Researcher: The target is a peptidoglycan-binding protein from Ruminococcus: MAYTELQKQQHIRELQGYLHGISHIQQLPHIIPDGIYGEKTIEAIRQFQQQNHMPATGETDTATWNAVAQAYLQEVRPPVLHLALFPTGITAYTLGDTGGAVFVIQGILQAIQNNFPKIPPISNSGVFDTATQNAVKQFQSYTPLPADGVVDAATWNHLLAALDAEIRNSAGVV

The starting minibinder is: SEERELYDAIYRLYQRLIELSGKIQASPDEEKPALKRQAREVMDAIRDLSDELAEVRRRAAAQ

Predicted structure:
């Protein structure tokens, strides 16, 4: 059974999603998760390896992958911030849900979609429709999470990390 | 209630943050530093109110 180019691109996009999410903390080059292991990805990995006392090869071996994934997971740990979206009795938002939290989720997806090419355009309606579900699934494919289209606290923390990285990296400040 | 008021304030701040993210992307490079400062201030406010909300919830749970 052959490892397809699509599977390789998917794994590279996942790695790049991790690097994107931690870039402001580790002061790494800004990465657009495009599925192409190019010079910016090589440099980001090299800098990460140097900061983590690993051989600075710019190549992603298993040890490098695990270290990047762990740094990303620690960055998106559920902080107090997610409490505002998940009041008592609410553990997730999914197809059919409505309200202010859905409006915020859709707004974040719209704000980040330019740097996450698989995220399709959606409306900011406050109704968790099939388009919103698909957009969440596509975003989750850039994370270690299951691509189930459900926004629980973990998915919310990943959305927040992506938005924060956008704000810090999209500005023209040198 | 105190909890509801904090919750509503945090929601409004998230919507402001999303608006600022869009403005940063759309603005000339020379305007981005001021917008980033506003976004950081909004993020700091969200964290402060979220910490307060967590404290309110801990007090309520202890009763």
């Amino acid at each position: 059974m052959a490892y397809t180019e699509l599977q390789k691109q998917q794994h590279i996009r996942e790695l790049q999603g991790y690097l994107h999410g931690i870039s402001h903390i580790q002061q790494l080059p800004h990465i657009i998760p495009d599925g192409i292991y190019g010079e910016k990805t090589i440099e980001a990995i090299r800098q990460f390896q140097q900061q983590n006392h690993m051989p600075a090869t710019g190549e992603t071996d298993t040890a490098t992958w695990n270290a990047v994934a762990q740094a990303y997971l620690q960055e998106v740990r559920p902080p107090v911030l997610h409490l505002a979206l998940f009041p008592t009795g609410i553990t997730a938002y999914t197809l059919g849900d409505t309200g202010g939290a859905v409006f915020v989720i859709q707004g974040i997806l719209q704000a980040i979609q330019n740097n996450f090419p698989k995220i399709p355009p959606i409306s900011n309606s406050g109704v968790f429709d099939t388009a919103t579900q698909n957009a969440v699934k596509q975003f989750q494919s850039y994370t270690p999470l299951p691509a189930d289209g459900v926004v629980d606290a973990a998915t919310w923390n990943h959305l927040l990390a992506a938005l924060d990285a956008e704000i810090r990296n999209s500005a023209g400040v040198v | 209630s105190e909890e509801r008021e904090l919750y509503d304030a945090i929601y409004r701040l998230y919507q402001r943050l999303i608006e600022l993210s869009g403005k940063i992307q759309a603005s000339p490079d020379e305007e981005k530093p001021a917008l980033k400062r506003q976004a950081r201030e909004v993020m700091d406010a969200i964290r402060d109110l979220s910490d307060e909300l967590a404290e309110v919830r801990r007090r309520a749970a202890a009763q």

Modeller: All structures and outcomes here come from computation, not from experiment.

Researcher: The first step is Y11S. In the binder's first helix, Y11 rests against target L85 and A101. How does serine fare?

Modeller: It ranks lower, so the starting design remains the incumbent. The variant cannot be placed reliably on the target, which leaves its contacts unknown. Serine is probably too small to cover the nonpolar surface under the ring.

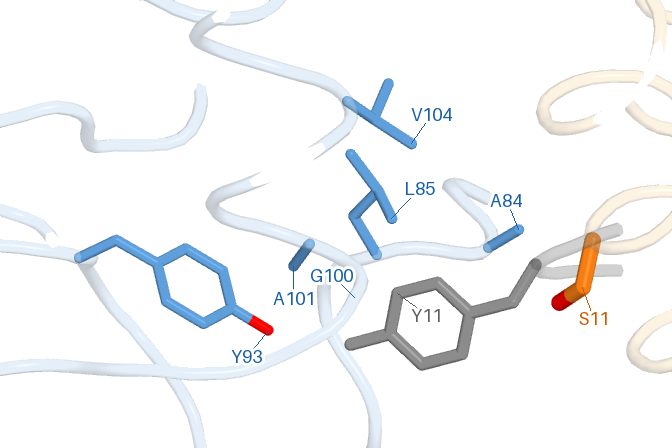
Binder swap Y11S, with the old side chain gray, the new one orange and target residues, including L85, A101 and V104, blue. The close-ups each come from a single predicted structure, whose polar contacts are dashed; a bond that most other predictions lack is treated as absent in the text.

Researcher: What about S21V with R57Q? Binder S21 only grazes target A111, L163 and I167, and R57, in the binder's second helix, skims target L83, F86, P87 and T88.

Modeller: The pair ranks far higher and becomes the incumbent. V21 packs against target L163, E166 and I167, while Q57 hydrogen-bonds to target T88. Among other shifts, binder E3 gains a bond to that threonine's backbone. Valine plausibly suits the largely nonpolar helical patch and glutamine the polar loop site, but their contributions cannot be separated.

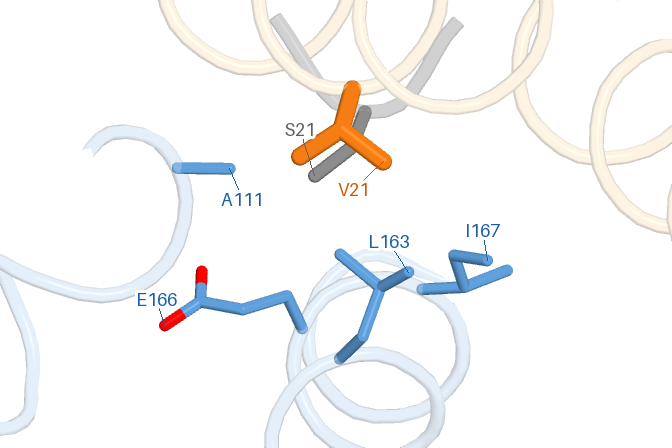
Binder swap S21V beside target A111, L163, E166 and I167.

Researcher: In the second helix, binder K36 touches target S170 and bonds to the backbone of A171. What does K36F do?

Modeller: It is predicted to diminish binding, so lysine stays. F36 lies against target I167, R168 and A171, but the hydrogen bond goes, as do the bonds from binder E3 and Y14 to the target backbone. The added packing apparently fails to repay those losses.

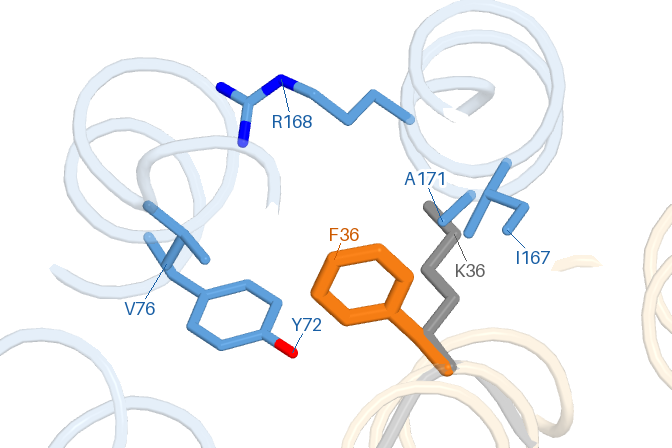
Binder swap K36F near target I167, R168 and A171, with the old binder overlaid on the new pose.

Researcher: Its neighbor, binder R37, has no consistent contact with the target. And R37F?

Modeller: That is a poorer predicted binder and is dropped. F37 finds no lasting partner either. Elsewhere, packing shifts, and binder Y14 and S50 lose their bonds to the backbone of target A84. The effect may be indirect, since local contacts do not explain it.

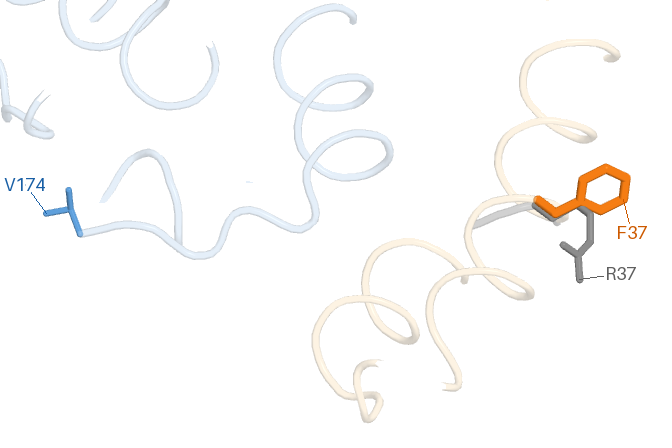
Binder swap R37F, shown with target V174.

Researcher: Binder L17, in the first helix, leans on target L163. How does L17Y compare?

Modeller: It is predicted to boost binding and joins the incumbent. Y17 still meets target L163, reaches I167 and hydrogen-bonds to D164. Tyrosine seems to match this mixed surface, offering a ring to the nonpolar side chains and a hydroxyl to the acid.

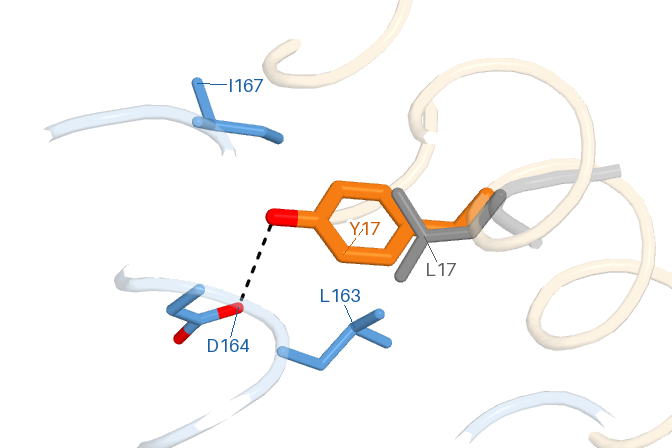
Binder swap L17Y beside target L163, D164 and I167.

Researcher: Next door, binder I18 nestles against target V104, G107 and I108. What happens with I18T?

Modeller: It ranks far lower, and isoleucine stays. T18 touches target G107, I108 and L163 but no longer V104. Threonine is shorter and brings a hydroxyl into a hydrophobic site, where it probably sheds water without finding a partner.

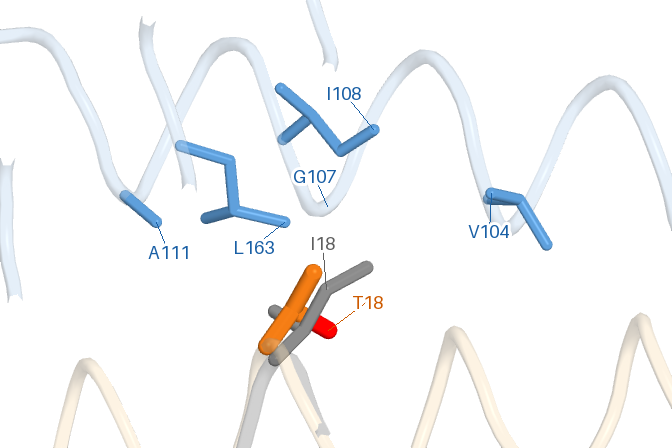
Binder swap I18T among target V104, G107, I108 and L163.

Researcher: The next step pairs Q25F with R47N. Binder Q25 hydrogen-bonds to target E166 and the backbone of A111, while binder R47 has no stable contact.

Modeller: The result is a much poorer predicted binder, so neither is kept. F25 merely brushes target N114, and N47 stays unengaged. Phenylalanine cannot replace glutamine's hydrogen bonds, a likely cost, though asparagine is a weak helix former and may share the blame.

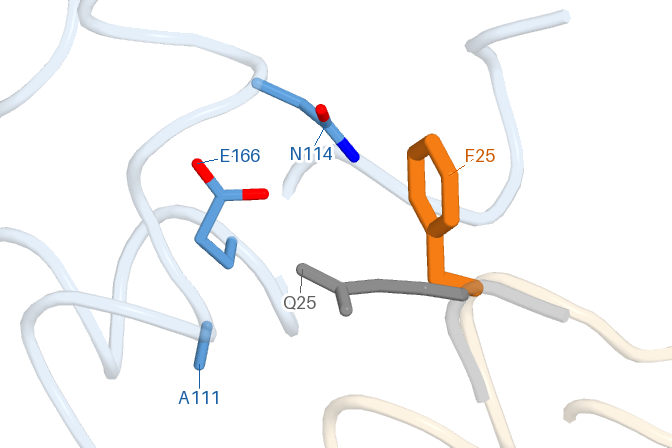
Binder swap Q25F near target A111, N114 and E166.

Researcher: What about Y17L with Q25K? Binder Y17 contacts target L163 and I167 and bonds to D164, and binder Q25 still bonds to target A111 and E166.

Modeller: Together they are predicted to diminish binding sharply, and the incumbent holds. L17 keeps the packing and K25 the backbone bond, but the bonds to target D164 and E166 disappear. Reversing the earlier tyrosine gain probably explains part of this. Lysine's share is unclear, but its opposite charge does not secure a bond to the glutamate.

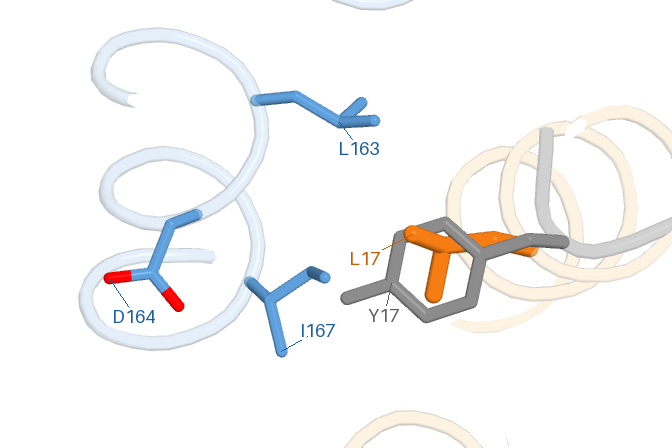
Binder swap Y17L beside target L163, D164 and I167.

Researcher: Early in the first helix, binder Y7 spreads across the target loop from A84 to P87 and bonds to the backbone of F86. How does Y7L do?

Modeller: It is a better predicted binder and becomes the incumbent. L7 touches only target P87, while binder Q57 now bonds to the backbone of target F86. Perhaps the smaller side chain lets glutamine take over that backbone site while still covering the proline. Fewer contacts at one position need not mean a lower rank.

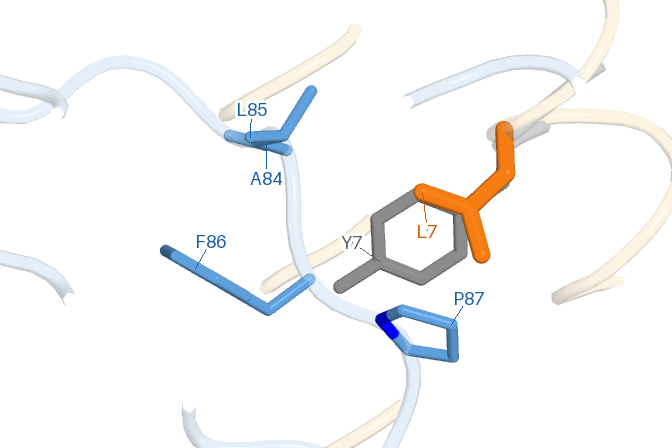
Binder swap Y7L along target A84, L85, F86 and P87.

Researcher: Now Y11K with Q57K. Binder Y11 covers target L85, G100, A101 and V104 and bonds to the L85 backbone. Binder Q57 has its bond to target F86.

Modeller: This step ranks far lower and is discarded. K57 preserves its backbone bond, but K11 retains only packing against target L85 and G100. A flexible, charged chain is probably a poor substitute for the ring, consistent with Y11S, although neither lysine is tested alone.

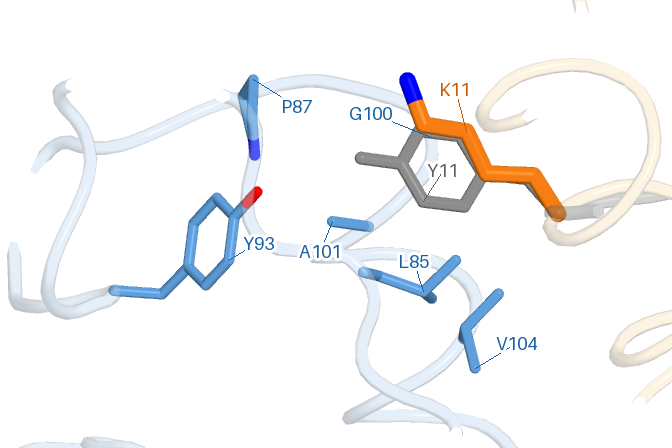
Binder swap Y11K among target L85, G100, A101 and V104.

Researcher: Near the binder's N-terminus, E3 hydrogen-bonds to both the side chain and backbone of target T88. What does E3Y give?

Modeller: It is predicted to be very harmful, so glutamate stays. Y3 settles against target P87 without those bonds, and binder Y11 and Q57 also lose theirs to the loop backbone. The carboxylate may hold this end of the binder in register with the loop.

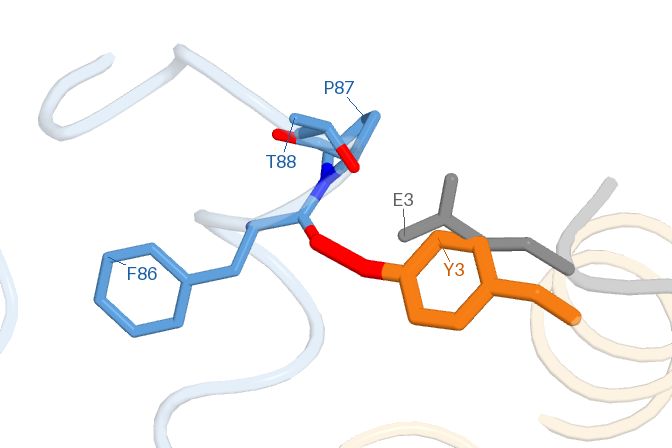
Binder swap E3Y near target F86, P87 and T88.

Researcher: In the second helix, binder S50 touches target L83 and bonds to the backbone of A84. And S50D?

Modeller: It is predicted to be harmless, ranking about level, and the incumbent keeps serine. D50 makes the same contacts, which suggests that either short polar side chain can serve here.

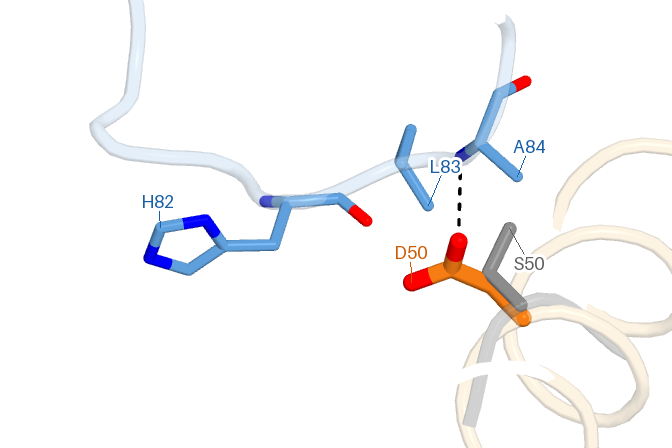
Binder swap S50D beside target H82, L83 and A84.

Researcher: A turn away, binder I46 hardly reaches target L83. What comes of I46Y?

Modeller: It ranks much lower and is not kept. Y46 and binder I10 both gain contact with target A84, while binder S50 loses its packing against target L83. The larger ring might disturb how the loop sits, but the contacts do not clearly explain so large a drop.

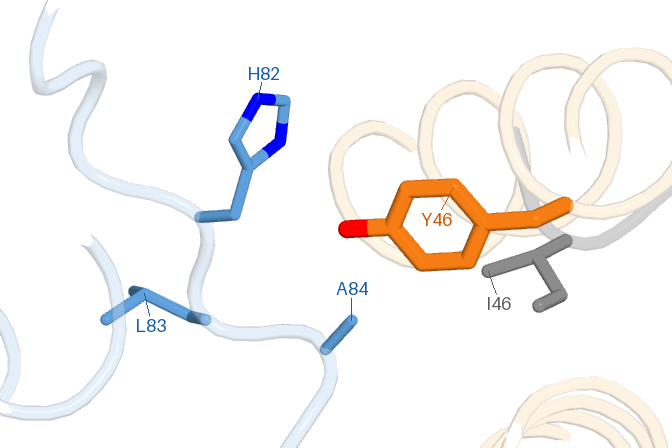
Binder swap I46Y near target H82, L83 and A84.

Researcher: Suppose Y11K and Y17L come together. Binder Y11 sits on target L85, G100, A101 and V104, and binder Y17 on target L163 and I167, each with its hydrogen bond.

Modeller: That makes a far poorer predicted binder, so both tyrosines stay. K11 touches only target G100, and L17 keeps its packing but lacks the bond to target D164. Earlier steps suggest that both swaps contribute, in unknown proportions.

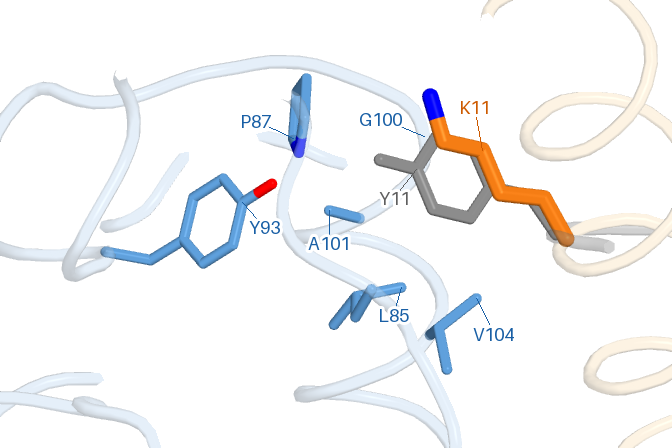
Binder swap Y11K, shown with target L85, Y93, G100, A101 and V104.

Researcher: Binder K32, in the second helix, makes only glancing contact with target S170 and A171. How about K32N?

Modeller: It ranks about the same, leaving the incumbent in place. N32 has no persistent contact, and binder K36 loses its packing against target S170. Position 32 seems peripheral enough to tolerate this polar exchange.

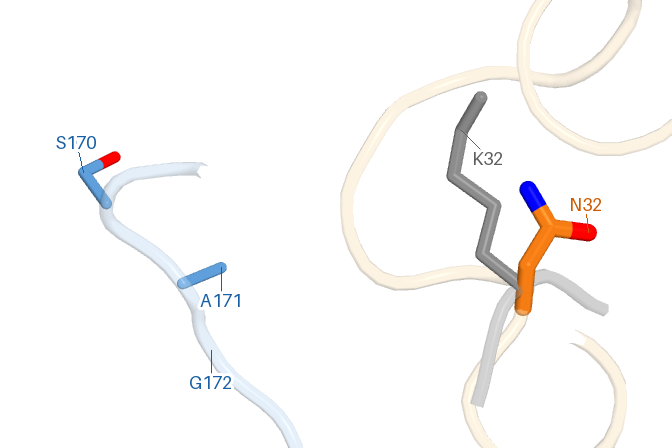
Binder swap K32N near target S170, A171 and G172.

Researcher: And I24E with R47P? Binder I24 rests on target I167, and in this incumbent binder R47 lies against target L83.

Modeller: The pair is predicted to diminish binding greatly and is rejected. E24 still touches target I167 and adds a bond to S170, but P47 loses contact, and binder Q25 loses its bond to target A111. Proline lacks the backbone hydrogen a helix needs, and glutamate puts charge beside a nonpolar residue, so either could be responsible.

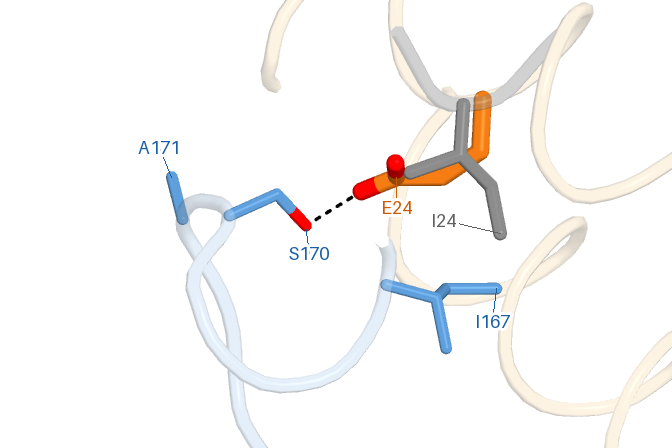
Binder swap I24E beside target I167, S170 and A171.

Researcher: Which design ranks highest overall?

Modeller: The one carrying Y7L, L17Y, S21V and R57Q. It ranks far above the start, and its interface is predicted with confidence: SEERELLDAIYRLYQRYIELVGKIQASPDEEKPALKRQAREVMDAIRDLSDELAEVQRRAAAQ

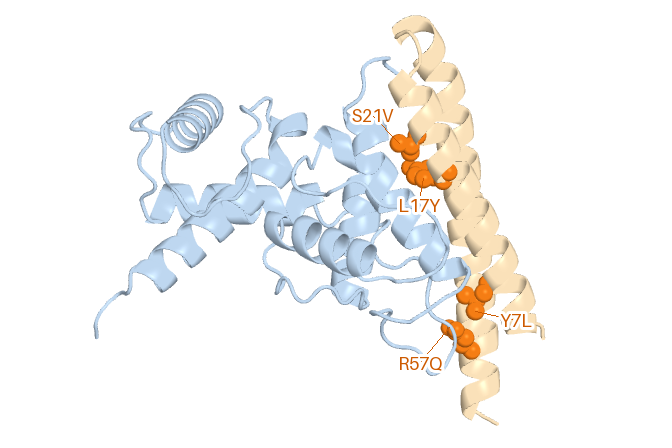
The whole final complex, with the target pale blue, the binder pale orange and the side chains that differ from the start as orange spheres.

Researcher: So what does this target want from a binder?

Modeller: The predictions favor a first helix with a hydrophobic center and well-placed polar groups. That means isoleucine at binder position 18, against target V104, G107 and I108, and tyrosines at 11 and 17, which combine packing with bonds to target L85 and D164. Binder V21 and I24 extend the packing over target I167, though neither is tested alone. Binder Y14, never swapped, covers target V104, W156 and L160.

Around that center, they favor hydrogen bonds: binder E3 to target T88, binder Q25 to target A111 and E166, binder K36 to target I167 and S170, and binder Q57 to target F86. The evidence for the glutamines comes from paired swaps. Along the target loop, leucine outranks tyrosine at binder position 7, and position 50 accepts serine or aspartate.

They disfavor serine at binder position 11, threonine at 18 and aromatic rings at 3, 36, 37 and 46. Lysine at 11, phenylalanine or lysine at 25, glutamate at 24 and proline at 47 are also suspect, although each appears only alongside another swap.